# Antibody mutations at the loops of a TTHB210-like domain

A glutamate, set in a loop between a histidine and a glycine, marked the site approached by an antibody Fv on this TTHB210-like domain-containing protein. A second glutamate shared that loop, and another loop offered valine, leucine and proline. All structures and binding outcomes described here were predicted by a model, not measured.

Target sequence: MVGVLAQQAGEKAKRLGLPEGTVQLTPCVPGMGEHWAKPSDLPFGPIYGVMGEKVVFVEIMVSQTDFAAGKSWTEVLRPLKGYAIDHVDMEFLPKGHEGYEVPHYDIHAYFVSHTDHTKYCP

Starting Fv: VH: QITLKESGPTLVKPTQTLTLTCTVSGFSVEDYPMNWIRQPPGKALEWLGVIYPADQKFYNAAFMSRLTITKDNSKNQVVLTMNNMDPVDTATYYCARNRAEYVSITIAYWGQGTLVTVSS VL: DIQMTQSPSSLSASVGDRVTITCKASQDISSSLAWYQQKPGKAPKLLIYDASTRQTGVPDRFSGSGYGTDFTFTISSLQPEDIATYFCQQYKDYPYTFGQGTKLEIK

Predicted structure:
């Protein structure tokens, strides 16, 4: 069991309260912020949204197939310590998006208002 | 158009330090994960490591003691430094970017590769 | 490290044939598997990711399947331009690792 022990960006991830191994995967994405995740958790998640020094959401991605099959997901979208869910967006992408190109739902539990996050990364 | 180009080709003597520079266009290295991978002649590809936008670095443990990946955002470059080169390190070296325009971590955009030869 | 064992190591087939290549992971990688095509003197080209999702611009004759430890790559009707080495790569855990490759030749 080897591979990697060096998590050199750990200071920002620790300041943000993100799980160990969480890395920044994307630049700021319009309306959402940067996406941070532990690569081994993808594509399901959790995926964390980041703006500056704040975590602004937690997200999971669930396929239409799993949803239609009656799968249950429990204890998902738990906010990080010190954050509270403001609202949840449940968005269906019928062709998916880059990184998960099957029909699925993006389920974002935002810690900031809808008005604020829709202005991110204009 | 996304392009990546490794410096070289390079001839290095045993024990010397290899430095390779990957210059990219079509995107910023500060925004996307960047990988280094090598392919020894006739052998499988070997992943060396990755540097993420928040400067977080992960190295293959087999090379970890002599490998450093850094980037220069102002020059749009990623740099591989590998100390104490040995003839077994002779390979084609590639820099590569993930598909991670969203949350994908699959390696999709590769440079043309550069031959590094280690011999006396 | 997660070892990727690919078979066969080489394969010769005629134009129009169905070609199948397999990869086996030494531990569960769920669907975190990619397939690459590498033509002589060229960098690898991503064909399939997430075990079964075709990369944009990749022809329909290329497909992948599998979950967990056993994965299959298929060319449904081999074309002359498909001469290449094909290999899998896992990205479940570091270090990311590659199969040894399958050299595909046309009869």
């Amino acid at each position: 069991m080897v591979g990697v022990l060096a998590q050199q960006a750990g200071e920002k991830a620790k300041r943000l309260g993100l799980p160990e191994g969480t890395v920044q995967l994307t630049p700021c994405v319009p309306g959402m912020g940067e996406h941070w995740a532990k690569p081994s958790d993808l594509p399901f998640g959790p995926i964390y949204g980041v703006m500056g020094e704040k975590v602004v959401f937690v997200e999971i991605m669930v396929s239409q197939t799993d949803f239609a099959a009656g799968k249950s997901w429990t204890e998902v979208l738990r906010p990080l310590k010190g954050y509270a869910i403001d609202h949840v967006d449940m968005e269906f992408l019928p062709k998916g998006h880059e990184g998960y190109e099957v029909p699925h739902y993006d389920i974002h539990a935002y810690f900031v208002s809808h008005t604020d996050h829709t202005k991110y990364c204009p | 158009q996304i392009t990546l180009k490794e410096s070289g080709p390079t001839l290095v003597k045993p024990t010397q330090t290899l430095t390779l520079t990957c210059t990219v266009s079509g995107f910023s290295v500060e925004d996307y994960p960047m990988n280094w991978i090598r392919q020894p002649p006739g052998k499988a590809l070997e992943w060396l490591g990755v540097i993420y936008p928040a400067d977080q670095k992960f190295y293959n443990a087999a090379f970890m003691s002599r490998l450093t990946i850094t980037k220069d955002n102002s020059k749009n470059q990623v740099v591989l430094t590998m100390n104490n080169m040995d003839p077994v390190d002779t390979a084609t070296y590639y820099c590569a970017r993930n598909r991670a325009e969203y949350v994908s971590i699959t390696i999709a955009y590769w440079g043309q590769g550069t031959l590094v030869t280690v011999s006396s | 490290d997660i070892q990727m064992t690919q078979s066969p190591s080489s394969l010769s087939a005629s134009v129009g044939d169905r070609v199948t290549i397999t990869c086996k992971a030494s531990q569960d990688i769920s669907s975190s598997l990619a397939w690459y095509q590498q033509k002589p003197g060229k960098a690898p080209k991503l064909l399939i990711y997430d075990a079964s999702t075709r990369q944009t611009g990749v022809p329909d004759r290329f497909s992948g399947s599998g979950y967990g430890t056993d994965f299959t790559f298929t060319i449904s009707s081999l074309q002359p331009e498909d001469i290449a080495t094909y290999f899998c790569q896992q990205y479940k855990d570091y270090p990311y690792t590659f199969g040894q490759g399958t050299k595909l030749e046309i009869k």

Numbering runs sequentially along each chain. Antibody residues are marked VH or VL; unmarked residues, including that first glutamate, Glu98, belong to the target. Each variant was made from the incumbent, the best design up to that point, and compared with it.

## 1. VH Tyr52→Thr and VH Phe58→Glu

Both CDR-H2 rings had rested on target Val23, and VH Tyr52 also touched Leu25. Predicted affinity fell sharply. No reliable pose emerged; trading two rings for a small polar group and a charge probably left this nonpolar patch poorly covered.

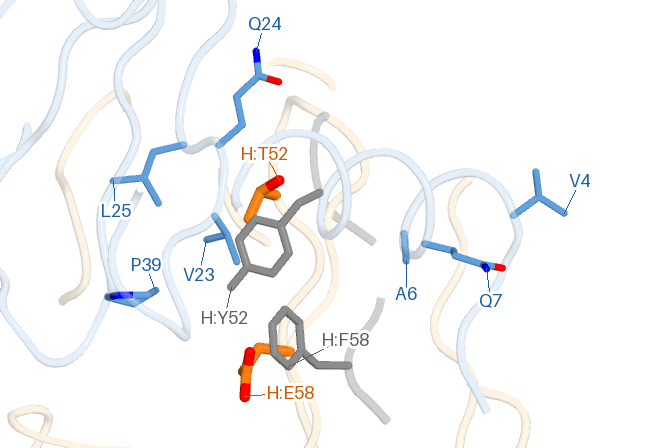
VH Tyr52→Thr and VH Phe58→Glu near target Val23 and Leu25, with old side chains gray, new ones orange and target residues blue. Only one of the repeated predictions is pictured each time, with dashes for its possible hydrogen bonds; a bond that most other predictions lack is treated as absent in the text.

## 2. VH Gln56→Tyr and VH Val103→Arg

VH Gln56 had touched target Ala9 and Val23, while VH Val103 in CDR-H3 lay against His35, Leu42 and Ile47. The modelled interaction became far weaker, and the antibody's placement was uncertain. Arginine may have fitted badly among largely nonpolar neighbours, though the bulkier tyrosine could also have contributed.

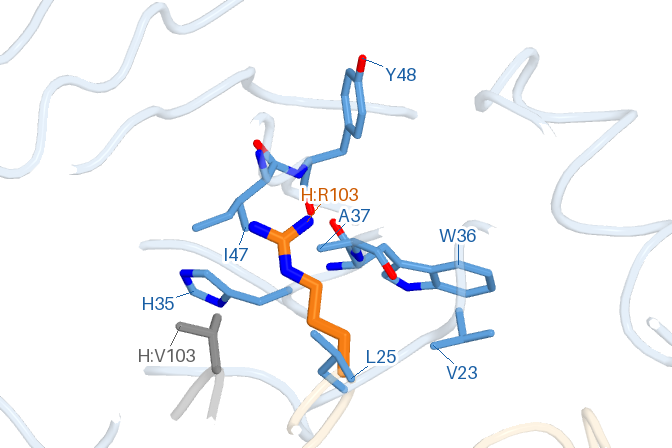
VH Val103→Arg, overlaid on the incumbent's pose, near target His35 and Ile47.

## 3. VH Phe58→Tyr and VH Glu101→Val

VH Phe58 had contacted target Val23, and VH Glu101 sat against the like-charged Glu98. This variant underperformed badly in silico. It gave no dependable structure to explain why removing a likely repulsion failed to help in this pairing.

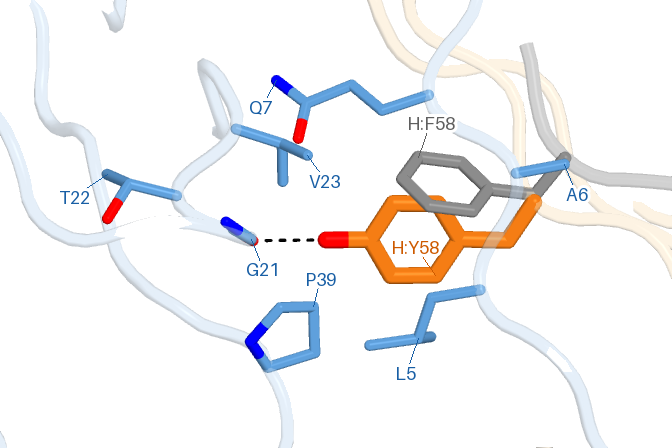
VH Phe58→Tyr near target Ala6, Val23 and Pro39.

## 4. VH Tyr102→Phe and VL Tyr94→Asn

VH Tyr102 had hydrogen-bonded to target His35 and Glu59 and leaned on His35, His97 and Glu98; VL Tyr94 in CDR-L3 touched Val4. By the model, binding became much less likely, leaving the starting design as incumbent. With the pose unresolved, either the missing VH hydroxyl or the missing VL ring could have been responsible.

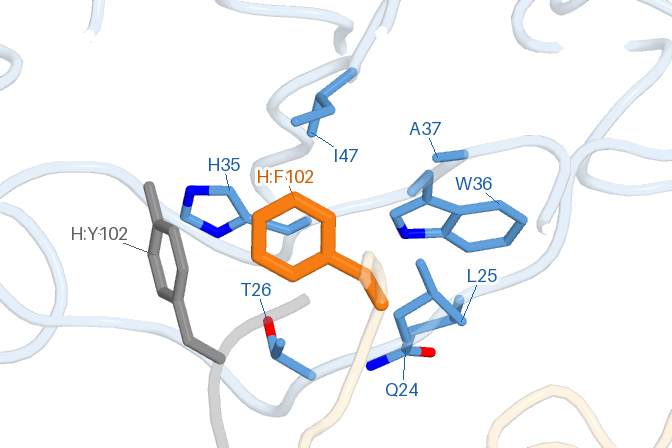
VH Tyr102→Phe, superimposed on the incumbent's pose, near target Leu25 and His35.

## 5. VH Glu101→Asn and VH Ile105→Arg

VH Glu101 had placed its negative charge beside target Glu98, and VH Ile105 rested on Pro39. Predicted affinity rose greatly, and this variant became the incumbent.

VH Asn101 formed hydrogen bonds with Glu98 involving the backbone of each. VH Arg105 kept the Pro39 contact and added a bond to its backbone. The pose shifted, bringing VH Tyr32 into a hydrogen bond with Glu98 and taking VH Asp31 off Pro27. Relief of repulsion and the new bonds probably helped, although neither mutation was tested alone.

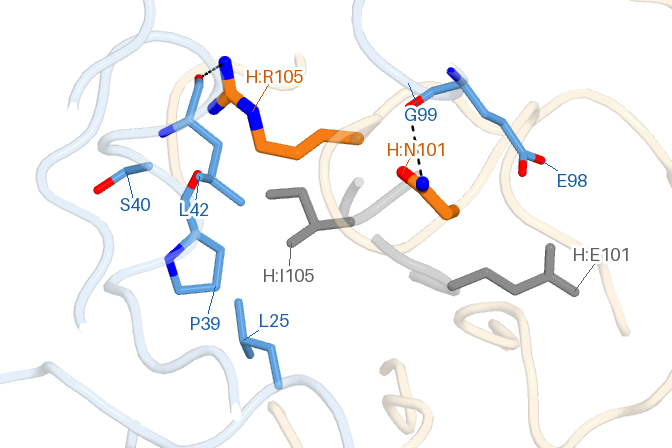
VH Glu101→Asn and VH Ile105→Arg with target Pro39, Leu42 and Glu98.

## 6. VH Phe58→Glu and VH Arg99→Gly

In the new incumbent, VH Phe58 lay among target Val4, Ala6, Val23 and Pro39, and VH Arg99 formed a salt bridge with target Glu101. The modelled interface deteriorated severely, with no trustworthy pose. Plausible costs were a carboxylate in nonpolar surroundings and the loss of a charge pair.

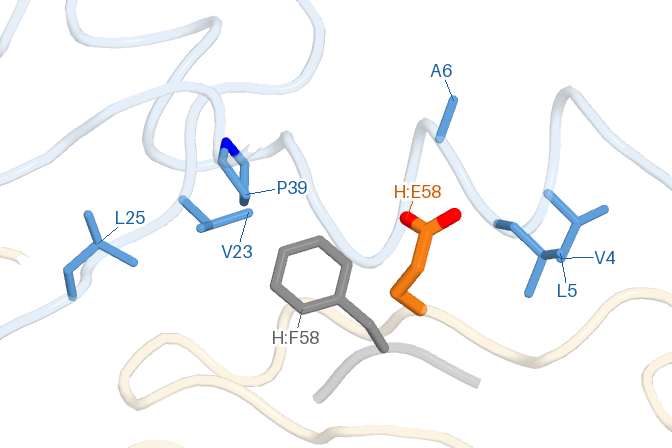
VH Phe58→Glu among target Val4, Ala6, Val23 and Pro39.

## 7. VH Tyr102→Gly and VH Arg105→Thr

VH Tyr102 had covered target Leu25, Thr26, His35 and Leu42, while VH Arg105 bonded to the Pro39 backbone. A steep fall in predicted affinity followed, and the model could not place the antibody with confidence. Threonine probably lacked arginine's reach, but this variant could not separate that effect from removal of the ring.

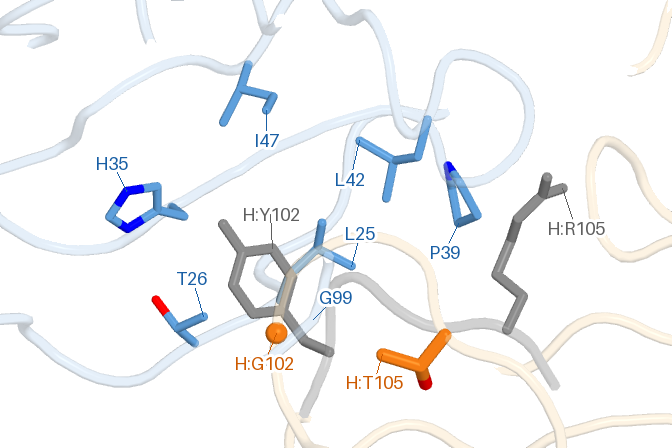
VH Tyr102→Gly and VH Arg105→Thr with target Leu25, His35 and Pro39.

## 8. VH Ala100→His and VL Tyr94→Phe

VH Ala100 had touched target Glu98, and VL Tyr94 met Val4 and Pro39. The modelled interaction weakened.

The histidine reached Glu98 and Gly99, while the phenylalanine kept only Pro39. In a shifted pose, VH Gln56 gained bonds to the Thr22 and Gln24 backbones, but VH Tyr32 left Glu98 and VH Ala54 lost its backbone bond with Leu25. The larger histidine may have forced an unfavourable rearrangement.

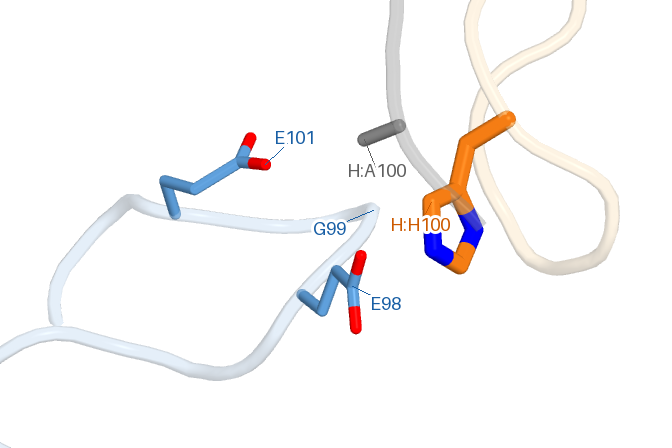
VH Ala100→His beside target Glu98, Gly99 and Glu101.

## 9. VH Tyr52→Ile and VH Ala54→Leu

VH Tyr52 had rested on target Leu25; VH Ala54 lay along Gln24, Leu25 and Thr26, bonding backbone to backbone with Leu25. The variant was far less likely to bind, by the model, and its pose was uncertain. Leucine may have crowded that close approach, or isoleucine may have been a poor substitute for a flat ring.

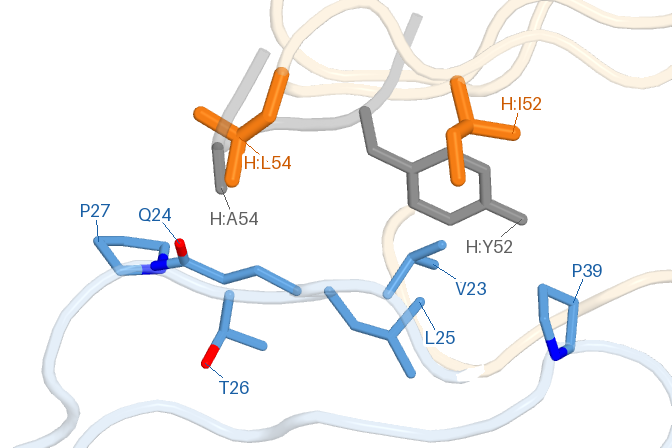
VH Tyr52→Ile and VH Ala54→Leu along target Val23 to Pro27.

## 10. VL Lys92→Tyr and VL Tyr94→Trp

VL Lys92 had only grazed target Ser40, whereas VL Tyr94 contacted Val4 and Pro39. In silico, the pair underperformed by a wide margin.

The new tyrosine still just brushed Ser40, and the tryptophan retained Pro39 alone. The pose moved, separating framework residues VH Ala61 and VH Met64 from Gly3 and Leu5. The extra bulk gained no new partners, though the contacts did not clearly explain so large a decline.

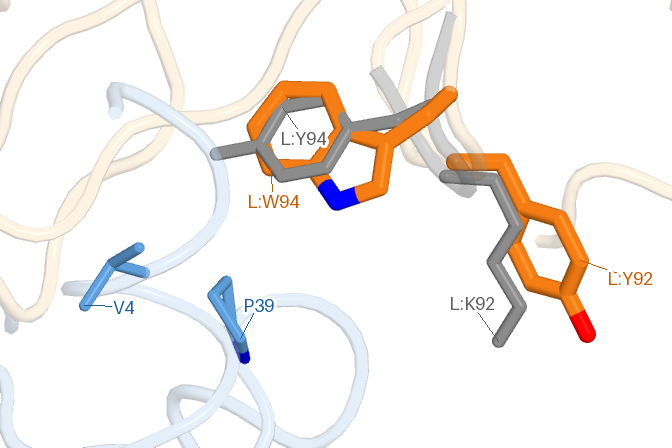
VL Lys92→Tyr and VL Tyr94→Trp with target Val4 and Pro39.

## 11. VH Ala100→Met and VL Tyr94→Asn

The small VH Ala100 had sat against target Glu98, with VL Tyr94 against Val4 and Pro39. Predicted affinity dropped far below the incumbent's. No credible pose remained; methionine may have been too large beside the acidic loop, or asparagine too polar for Pro39.

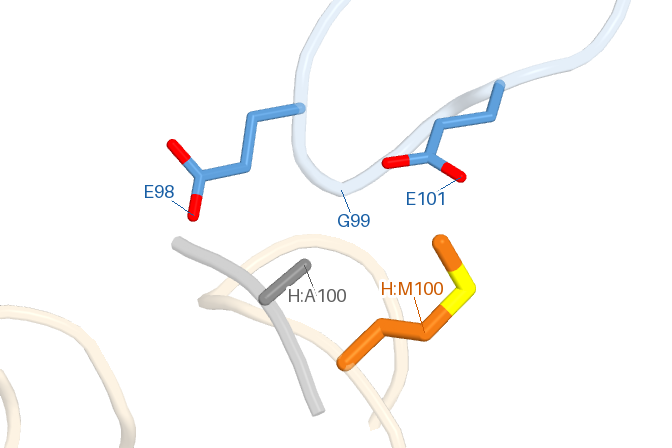
VH Ala100→Met near target Glu98, Gly99 and Glu101.

## 12. VH Glu30→Lys and VH Val103→Ile

VH Glu30 in CDR-H1 had made no consistent target contact, and VH Val103 touched Pro43 and Gly99. The modelled interface improved, and both mutations were carried forward.

Isoleucine kept those contacts and reached Met61, while lysine found no steady partner. Better nonpolar filling was one plausible cause, and longer-range attraction to the acidic site another. The framework contacts with Gly3 and Leu5 disappeared here too, suggesting that they were dispensable.

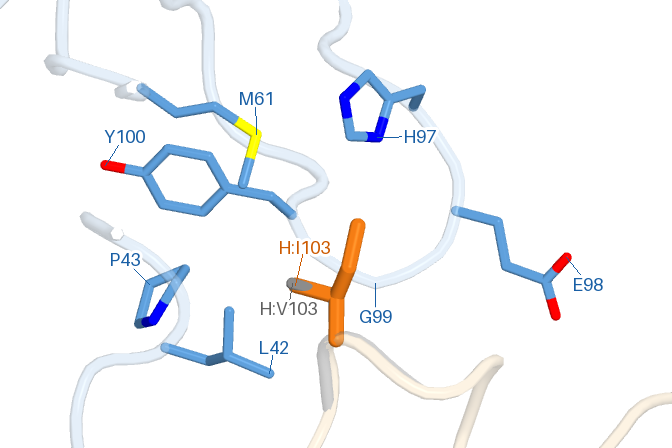
VH Val103→Ile with target Pro43, Met61 and Gly99.

## 13. VH Gln56→Asp and VH Tyr102→Val

VH Gln56 had contacted target Val23, and VH Tyr102 spanned Leu25, Thr26, His35 and Leu42. The result was a much weaker modelled interaction.

Aspartate stayed on Val23, valine kept only Leu25, and a shift cost VH Ala54 its Leu25 backbone bond and its Leu25 and Thr26 contacts. A charge against Val23, or packing lost without replacement, could have accounted for the decline.

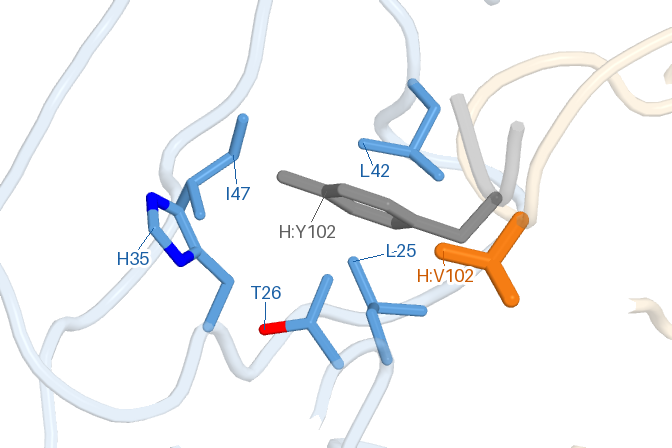
VH Tyr102→Val near target Leu25, Thr26, His35 and Leu42.

## 14. VH Pro53→Leu and VH Tyr102→Gly

VH Pro53 had only skimmed target Leu25, Thr26 and Pro27, while VH Tyr102 lay against Leu25, Thr26, His35 and Leu42. This variant outperformed the incumbent in silico and replaced it.

Leucine packed along Gln24 to Pro27, and glycine formed a backbone-to-backbone hydrogen bond with Leu25. As the pose shifted, VH Ala54 moved from Leu25 to Trp36, VH Asp31 regained Pro27, and VH Tyr32 lost its Glu98 bond. Removing the ring apparently let the CDR-H3 backbone approach while leucine supplied packing. The same glycine had fared poorly in variant 7, so its value seemed to depend on the accompanying residues.

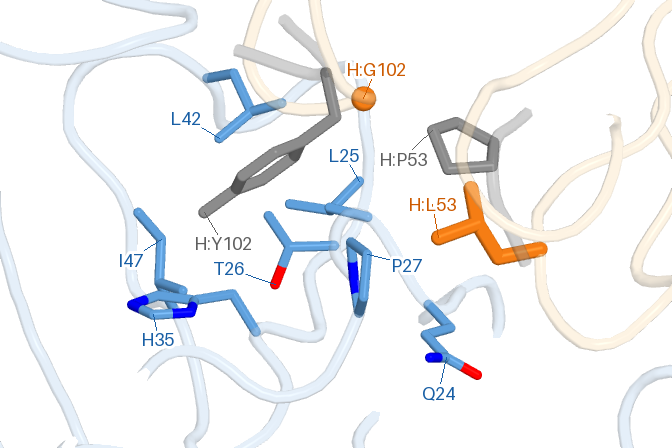
VH Pro53→Leu and VH Tyr102→Gly along target Gln24 to Pro27.

## 15. VH Gln56→Trp and VH Arg105→Phe

VH Gln56 had touched target Ala9 and Val23, and VH Arg105 now bonded to the backbones of both Pro39 and Leu42. The model judged binding far less likely and settled on no clear pose. Phenylalanine's side chain could not donate those bonds, and tryptophan may have been too bulky near Val23.

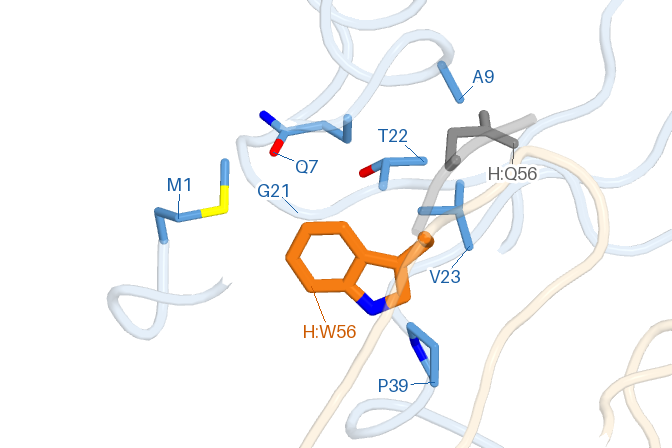
VH Gln56→Trp near target Ala9, Thr22 and Val23.

## 16. VH Asn101→Gln and VH Ile103→Val

VH Asn101 had contacted target Thr26 and Glu98, bonding to the latter through its own backbone; VH Ile103 touched Leu25, Thr26 and Gly99. Predicted affinity fell.

Glutamine touched only Pro27, and valine lay against Leu42, Met61, Gly99 and Tyr100. Losing the Glu98 bond was a likely cost, though shortening the isoleucine may also have mattered.

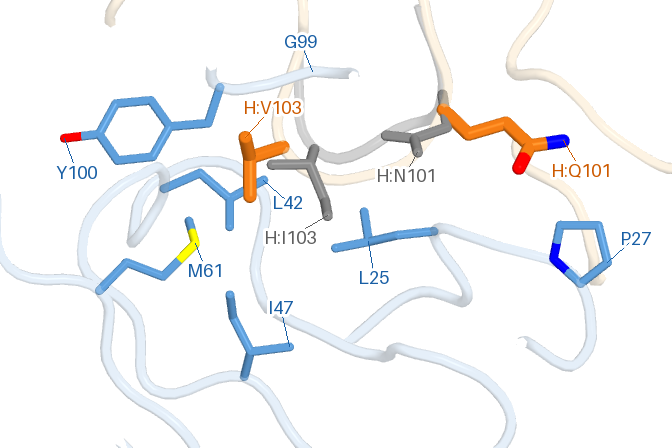
VH Asn101→Gln and VH Ile103→Val with target Pro27, Met61 and Gly99.

## 17. VH Tyr52→Phe and VL Tyr94→Met

VH Tyr52 had covered target Val23, Leu25 and Pro39, and VL Tyr94 also met Pro39. Predicted affinity was essentially unchanged, so the incumbent stayed.

Phenylalanine preserved all three contacts, and methionine kept Pro39 and added Val4, while VH Phe58 lost Pro39. Both positions appeared to need nonpolar surface more than a hydroxyl.

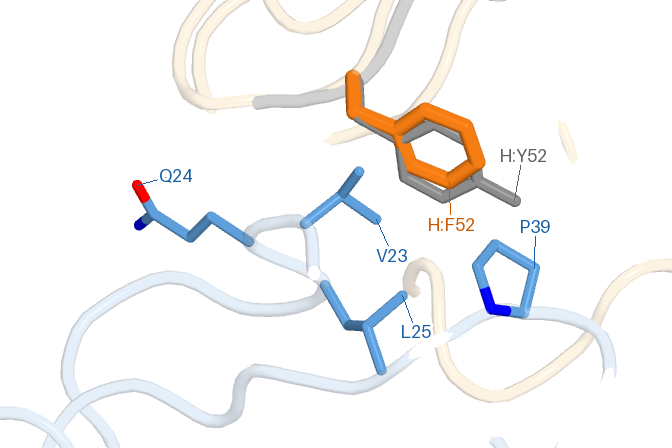
VH Tyr52→Phe beside target Val23, Leu25 and Pro39.

## The final design and what the target favored

Variant 14 was the best overall, with a confidently modelled interface and predicted affinity far above the starting design's. It carried six mutations, all in VH: Glu30→Lys, Pro53→Leu, Glu101→Asn, Tyr102→Gly, Val103→Ile and Ile105→Arg.

Final Fv: VH: QITLKESGPTLVKPTQTLTLTCTVSGFSVKDYPMNWIRQPPGKALEWLGVIYLADQKFYNAAFMSRLTITKDNSKNQVVLTMNNMDPVDTATYYCARNRANGISRTIAYWGQGTLVTVSS VL: DIQMTQSPSSLSASVGDRVTITCKASQDISSSLAWYQQKPGKAPKLLIYDASTRQTGVPDRFSGSGYGTDFTFTISSLQPEDIATYFCQQYKDYPYTFGQGTKLEIK

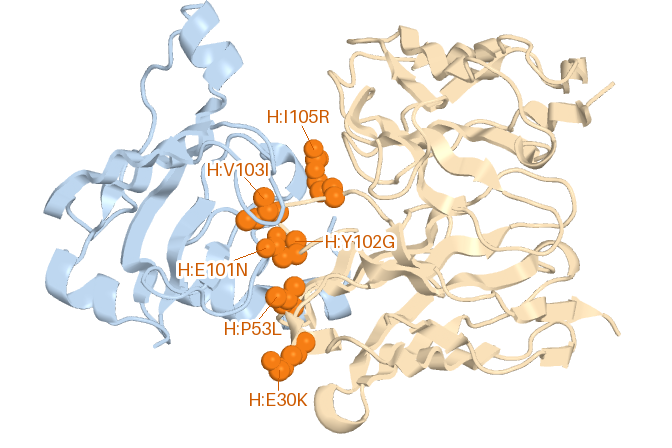
The whole final complex, with the target pale blue, the antibody pale orange and side chains that differ from the start as orange spheres.

Because mutations came in pairs, preferences at single positions remained inferences. Along the target loop from Val23 to Pro27, the predictions favored nonpolar cover: aromatic rings at VH 52 and VH 58, and leucine at VH 53 together with glycine at VH 102, whose backbone paired with Leu25. Isoleucine at VH 103 bridged this loop and Gly99, with a small VH Ala54 against Trp36 and a neutral VH Gln56 against Val23.

At the acidic loop, the predictions favored asparagine at VH 101 beside Glu98, a small residue at VH 100, and VH Arg99 paired with target Glu101. Around Pro39, they favored a long hydrogen-bond donor, arginine, at VH 105, and tyrosine or methionine at VL 94.

The modelled results argued against acidic side chains facing Glu98 or Val23, extra bulk at VH 54, VH 56 or VH 100, arginine at VH 103, and asparagine or tryptophan at VL 94. They also discouraged giving up the ring at VH 52, the phenylalanine at VH 58, or the arginines at VH 99 and VH 105.